Designing a minibinder against a DUF3291 domain-containing protein

A proline sits on a helical face of a DUF3291 domain-containing protein from Bacteroidota, its ring surrounded by hydrophobic side chains, with acids and lysines farther out. That face was the site for a 90-residue minibinder, altered by one or two substitutions at a time. Every structure and binding change described here is a computer prediction, and none was measured.

The target sequence, possibly one domain of the full protein: MPRLAQFNIIKLIDELDSPTIKEFKDFLAPVNLLAEDSPGFIWRLKDETGTDATAIETPYEDPLIFVNMSVWKDYASLADYTYQTVHSYFLKSRKKWASKMAGHTAVMWYIEEGHIPSLAEAKDKLDVLNSKGSGPEAFSMTDVYHVDGSKLKS

The starting binder: MSEAERIYEELKEDMMKALEMLSKVKEPTEEDREKIEKQFEIVMKKVRYVRENPEKYDESDRDFVEWMLNLIVNKMDKLGLDYIHKKYLN

The two are predicted to dock like this:
Amino acid sequence: MPRLAQFNIIKLIDELDSPTIKEFKDFLAPVNLLAEDSPGFIWRLKDETGTDATAIETPYEDPLIFVNMSVWKDYASLADYTYQTVHSYFLKSRKKWASKMAGHTAVMWYIEEGHIPSLAEAKDKLDVLNSKGSGPEAFSMTDVYHVDGSKLKS
Amino acid sequence: MSEAERIYEELKEDMMKALEMLSKVKEPTEEDREKIEKQFEIVMKKVRYVRENPEKYDESDRDFVEWMLNLIVNKMDKLGLDYIHKKYLN
């Protein structure tokens, strides 16, 4: 059974050592723990300390761009987790931590079971989404596709 | 550091510890229930302070506390531990 990968980027307004970014990391800790406990969770990107992905070298030249990535059984599993974690607090608080970016900052795509996507693969999928829009190869949270290439509810 | 700032920092740590304890449990034993109840009491003491002193915290800090508490309570409900947080009635 194919699995769903999700990748997102964020451009922080300040360096990781700043007090403002400490607040962002404080938010990430419960979010990452909850993901690991959620039905349908398979894997998430994290550094060698196992806490989050903020220390990982990215395929982006901008040192303020950070990445996150996870793998889920299906879209329903990812959507349930996302609704629980990001709905109210993150949406209100994101402006404190992040600069606006042009284009899409999050992408989903299907992978074979047991595959762990690389950051190069993930960046390529986001580039496809930004150049071609949503489709069966790569799609946004607002324009979701089934593994068979048909459109889910948008 | 002000008392309000210290309590908020400690509360964040206490809430993460509560979530970590709950994440390690699938079928809570009596020992698990006792440990979780003690930790939740610690959390609620500081939550009460924040709720009773809203002028000492900005809106986003208060929102974060309530969001984290909701995560803890939802996990407790899924584990059949709703009787613990019902003692606090808010």

The binder began with two helices on the site. From helix 1, Met16 and Leu19 rested on the target's proline, Pro30. From helix 3, Phe64, Trp67, Met68 and Leu71 covered that ring and its hydrophobic neighbours, while salt bridges lined the edges.

The first mutant combined Glu59 to Tyr and Leu71 to Ile, both in helix 3, and computed binding went down sharply. Glu59 had lacked a steady partner, whereas Leu71 had leaned on the target's Leu34. The mutant could not be placed reliably on the target, so its contacts offered no explanation, and neither substitution could be blamed alone.

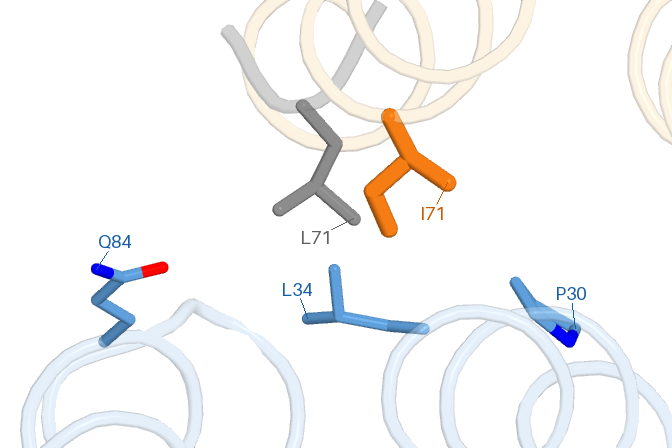
Leu71 to Ile, with the old side chain in gray, the new one in orange, and the target's Pro30, Leu34 and Gln84 in blue. In every panel, a dashed line is a polar contact in that particular model; the text goes by what most predictions agree on, which may be fewer bonds.

Leu71 to Tyr, made alone in the starting design, was predicted to impair binding. The binder's position again became uncertain. A large, rigid ring may have been hard to fit where leucine had met the target's Leu34.

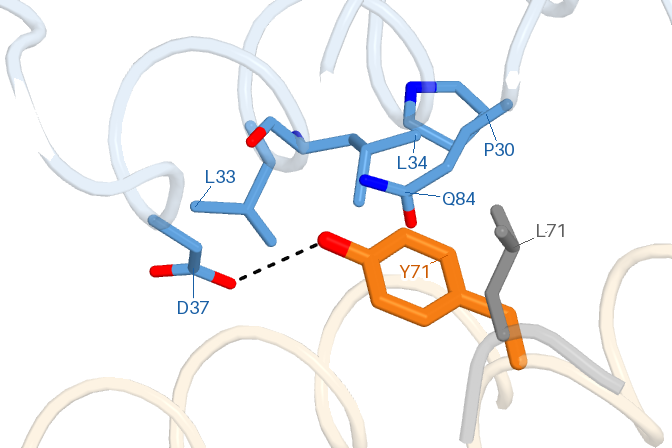
Leu71 to Tyr beside the target's Pro30, Leu33, Leu34, Asp37 and Gln84.

For Trp67 to Leu, in helix 3, the predicted effect was strongly negative. The tryptophan had spread across the target's Phe27, Pro30, Val31 and Tyr89 and made a hydrogen bond to the backbone of Thr85. Leucine is much smaller and its side chain has no hydrogen-bond donor, which probably explains why no convincing complex emerged.

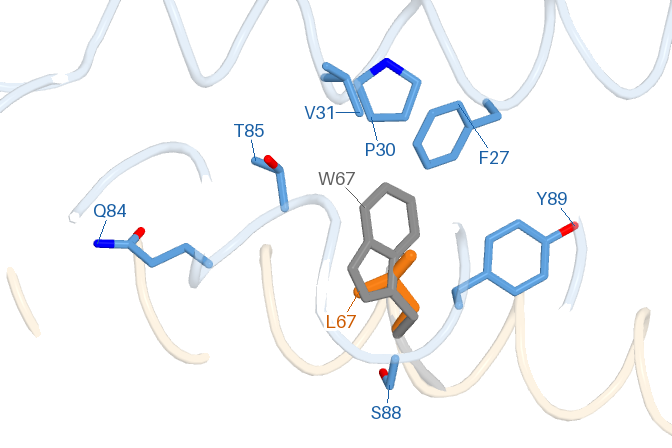
Trp67 to Leu, overlaid on the earlier design's pose, among the target's Phe27, Pro30, Val31, Thr85 and Tyr89.

Pairing Glu9 to Tyr in helix 1 with Phe64 to Val in helix 3 was expected to hurt binding badly. Glu9 had formed a salt bridge with the target's Lys22, and Phe64 had lain against its Asp26, Phe27 and Tyr89. Having given up a charge at one position and a ring at the other, the mutant had no clear placement, and either loss could have been responsible.

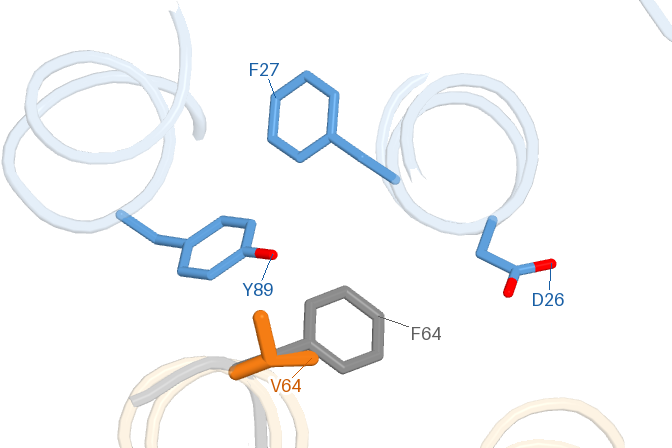
Phe64 to Val, overlaid on the earlier design's pose, with the target's Asp26, Phe27 and Tyr89.

Leu19 to Tyr, in helix 1, sent computed binding far down. Leucine had touched the target's Pro30, but with tyrosine the arrangement of the two proteins was unresolved. The space beside the proline may be too tight for a long aromatic side chain with a polar tip.

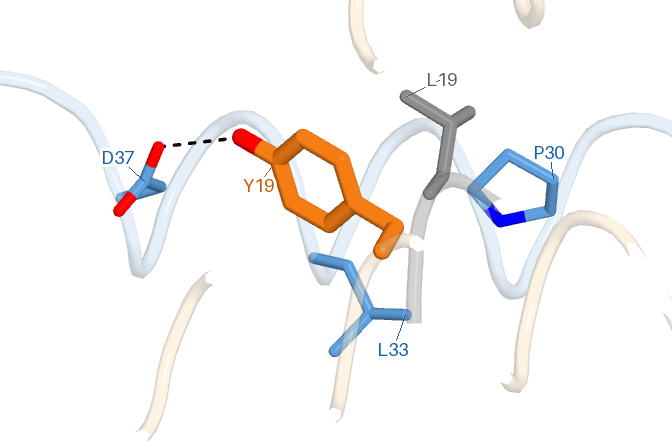
Leu19 to Tyr near the target's Pro30, Leu33 and Asp37.

At the same position, Leu19 to Arg was predicted to impair binding severely, and it gave no dependable structure of the complex. Although the target's Asp37 lay nearby, the leucine's actual partner had been Pro30. Burying a charge against such a nonpolar surface is costly, so both mutants suggested a need for a moderately sized hydrophobic residue here.

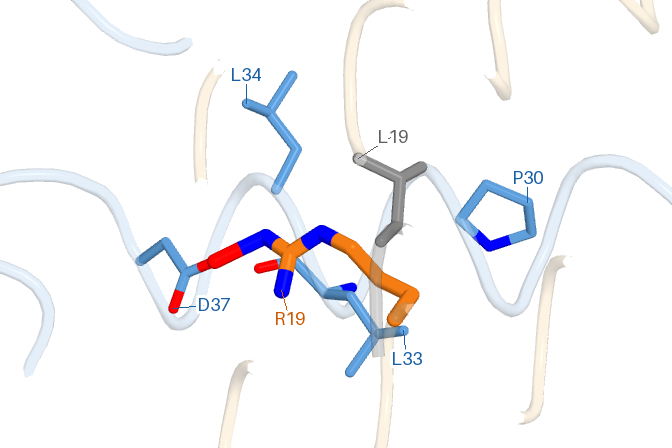
Leu19 to Arg near the target's Pro30, Leu33, Leu34 and Asp37.

Phe64 to Val was then tried alone, and its predicted effect was large and negative. The binder had no well-defined seat even with Glu9 intact, so this substitution was damaging in its own right. Valine is short and branches close to the backbone, and it probably could not reach the target's Phe27 and Tyr89 as the ring had.

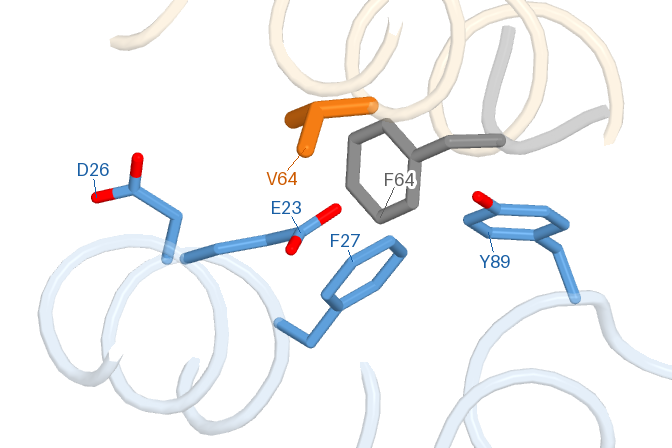
Phe64 to Val with the target's Glu23, Asp26, Phe27 and Tyr89.

With Leu71 to Gln, computed binding went up, and this mutant became the best design so far. Glutamine kept the contact with the target's Leu34, which the binder's Trp67 now reached too. Meanwhile, binder Ser23 lost touch with target Leu33, and binder Ser60 lost its hydrogen bond to target Lys96. These trades did not clearly explain the gain, though a slim, flexible side chain with a polar end may suit the border of a hydrophobic patch.

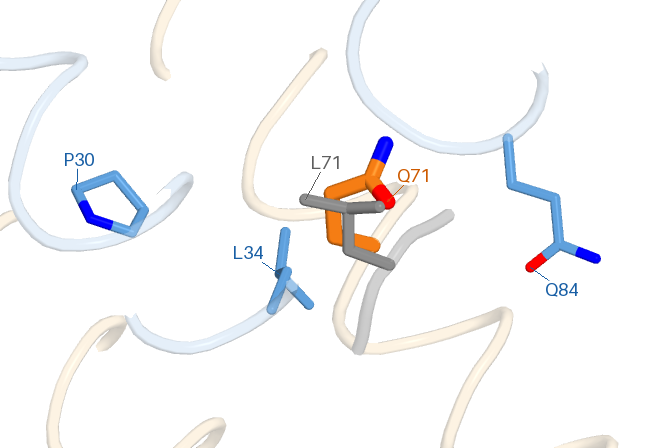
Leu71 to Gln beside the target's Pro30, Leu34 and Gln84.

On top of Gln71, Ser23 to Val in helix 1 and Asp58 to Glu in a loop were together predicted to improve binding, and both were kept. Serine had touched only the target's Asp37, while valine also reached Leu33, and the binder's Leu19 settled against the target's Pro30, Leu33 and Leu34. Position 58 had no lasting contact before or after. A broader hydrophobic surface was a plausible cause, but the two substitutions were not tested separately.

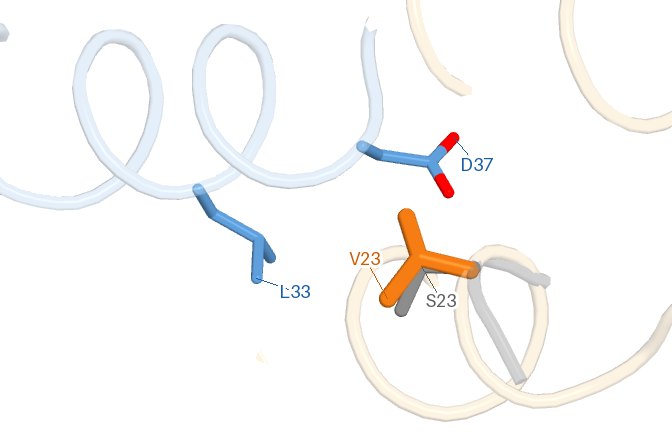
The binder's Ser23 to Val with the target's Leu33 and Asp37.

Tyr8 to Phe, in helix 1, left computed binding about level and was not carried forward. Removing the hydroxyl removed a hydrogen bond to the target's Asp26. Elsewhere, binder Glu59 and Asp63 gained salt bridges to target Lys92, while binder Asp61 came close to another acid, target Glu23. The gains and losses may have cancelled.

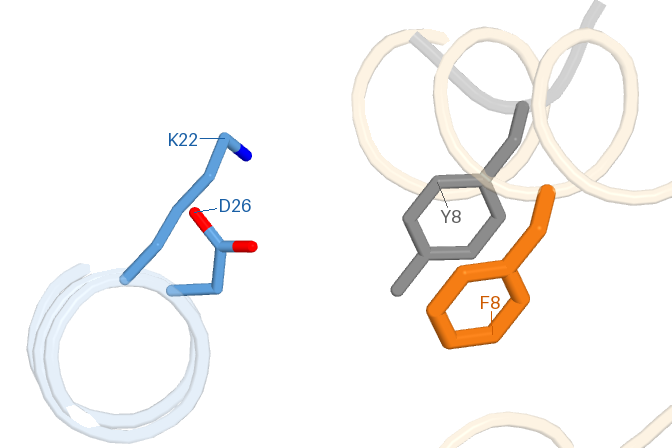
Tyr8 to Phe near the target's Lys22 and Asp26.

The next mutant joined the binder's Val23 to Asn with Gln71 to Leu, a pair expected to hurt binding greatly. Asparagine stayed against the target's Asp37 but left Leu33, and the binder's Leu19 came away from target Leu33 and Leu34. The restored Leu71 still met Leu34. Thinner hydrophobic contact along helix 1 probably mattered, although undoing the glutamine may also have contributed.

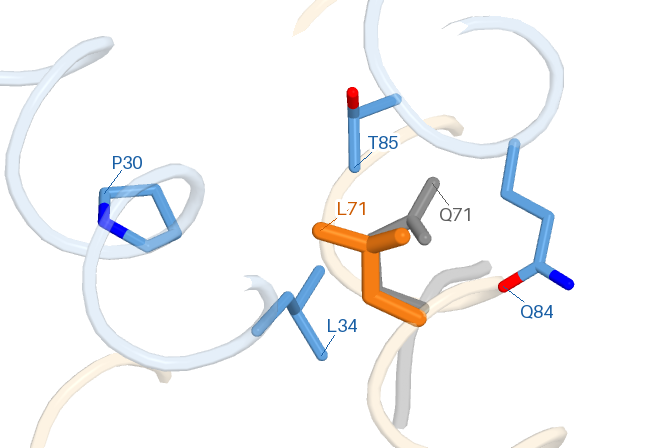
Gln71 to Leu with the target's Pro30, Leu34, Gln84 and Thr85.

After Lys12 to Glu, in helix 1, computed binding went steeply down. The lysine had lain against the target's Asp26 and formed a salt bridge with it, despite the nearby positive charge of target Lys22. Glutamate might have been expected to pair with Lys22, but no trustworthy placement was found. Repulsion from Asp26 was a likely reason.

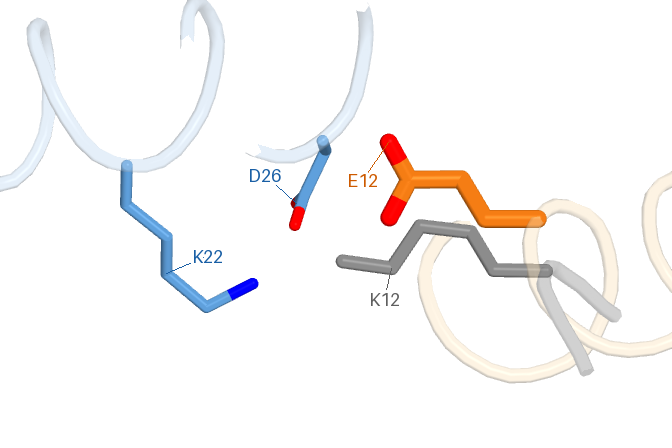
Lys12 to Glu beside the target's Lys22 and Asp26.

Another charge reversal, Asp61 to Lys in helix 3, had a positive predicted effect and joined Val23, Glu58 and Gln71 in the best design so far. Aspartate had paired with the target's Lys22 but sat near its Asp26, whereas lysine paired with its Glu23. Binder Glu58 and Glu59 also gained salt bridges to target Lys96 and Lys92, respectively, though Glu58 came near target Glu23. The new charge seemed a better match for this mostly acidic stretch.

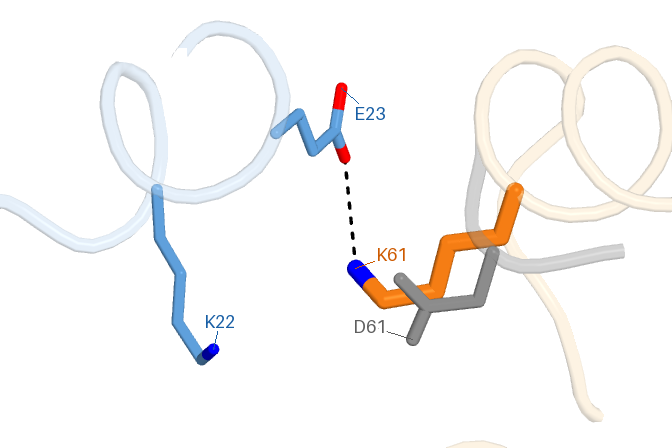
Asp61 to Lys with the target's Lys22 and Glu23.

Glu20 to Asp, in helix 1, made no real difference to predicted binding and was set aside. Both side chains only grazed the target's Leu33, so shortening the acid presumably disturbed little.

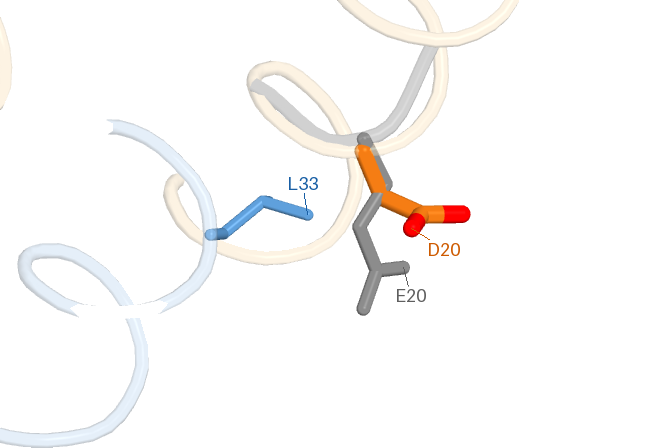
Glu20 to Asp near the target's Leu33.

Two substitutions in helix 3, Ser60 to Tyr and Phe64 to Tyr, were together predicted to impair binding. Ser60 had by then been hydrogen-bonded to the target's Glu23 and Lys96, while Tyr60 merely rested on Glu23. Tyr64 kept contact with target Pro30 and bonded to the backbone of Asp26, but it no longer met Phe27 or Tyr89. The salt bridges from binder Glu9 and Glu58 also disappeared. The new hydrogen bond apparently did not repay these losses, though each tyrosine's share was unknown.

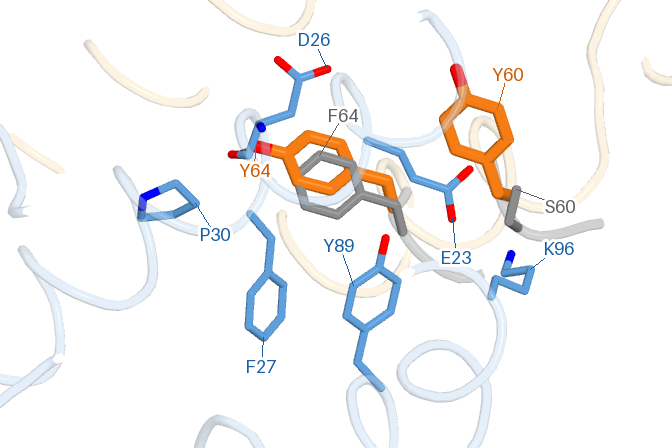
Phe64 to Tyr and Ser60 to Tyr among the target's Glu23, Asp26, Phe27, Pro30, Tyr89 and Lys96.

For Glu9 to Arg with Lys12 to Val, both in helix 1, the predicted effect was roughly neutral, and neither was kept. Position 9 traded its salt bridge with the target's Lys22 for one with Asp26, while lying against the now like-charged Lys22. Val12 still touched Asp26 but could not pair with its charge. Arginine may have taken over the job of Lys12, suggesting that the positive partner for Asp26 can come from either position.

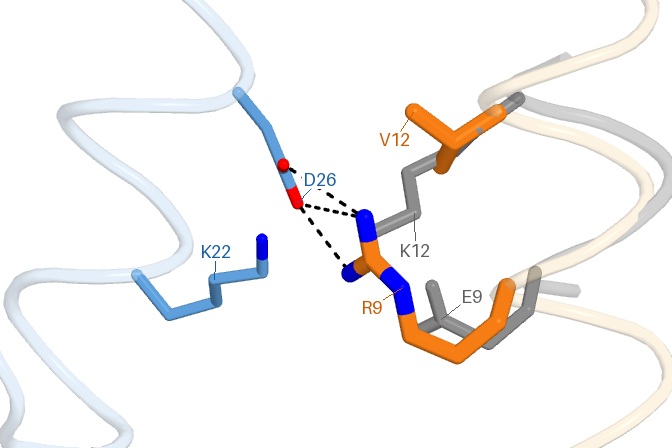
Lys12 to Val and Glu9 to Arg with the target's Lys22 and Asp26.

The binder's Val23 to Glu was expected to hurt binding. Glutamate still touched the target's Leu33 and Asp37, but it put one acid beside another, and binder Leu19 lost its contacts with target Leu33 and Leu34. Both the repulsion and the looser packing probably counted against it.

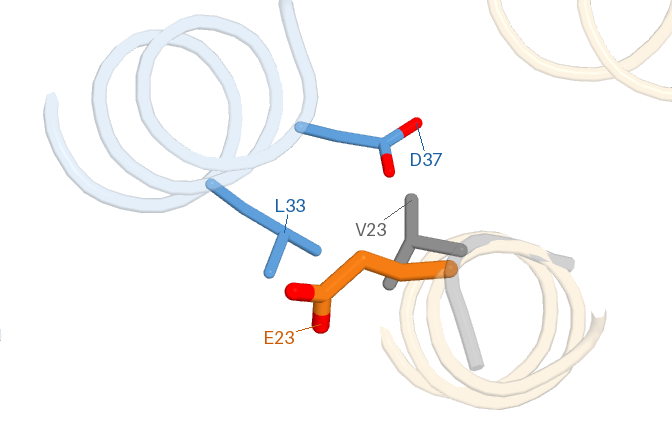
The binder's Val23 to Glu beside the target's Leu33 and Asp37.

The best design overall carried Ser23 to Val, Asp58 to Glu, Asp61 to Lys and Leu71 to Gln. Its computed binding was far better than that of the starting design, and its interface was modelled with confidence. In that complex, Gln71 touched the target's Thr85 as well as Leu34 and made a hydrogen bond to the backbone of Gln84, something a leucine side chain cannot do.

Its sequence: MSEAERIYEELKEDMMKALEMLVKVKEPTEEDREKIEKQFEIVMKKVRYVRENPEKYEESKRDFVEWMLNQIVNKMDKLGLDYIHKKYLN

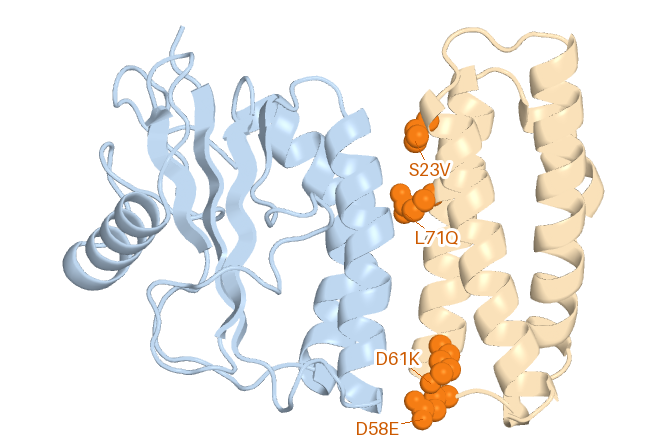
The whole final complex, with the target in pale blue, the binder in pale orange and the side chains that differ from the start as orange spheres.

The predictions favored a binder that covered the target's Pro30 and its neighbours with closely fitted hydrophobic side chains: tryptophan at 67, phenylalanine at 64 and leucine at 19, supported by the untested Met16 and Met68. At the borders of that patch they favored glutamine at binder position 71 and a small nonpolar residue such as valine at 23. Around the rim they preferred positive partners for the target's Asp26 and Glu23, supplied by Lys12 and Lys61, and the best design also set acids opposite the target's Lys92 and Lys96.

They disfavored small aliphatic replacements for the binder's rings at 64 and 67, tyrosine or arginine at 19, tyrosine at 71, and acids at 12, 23 or 61, each of which lay near an acid of the target.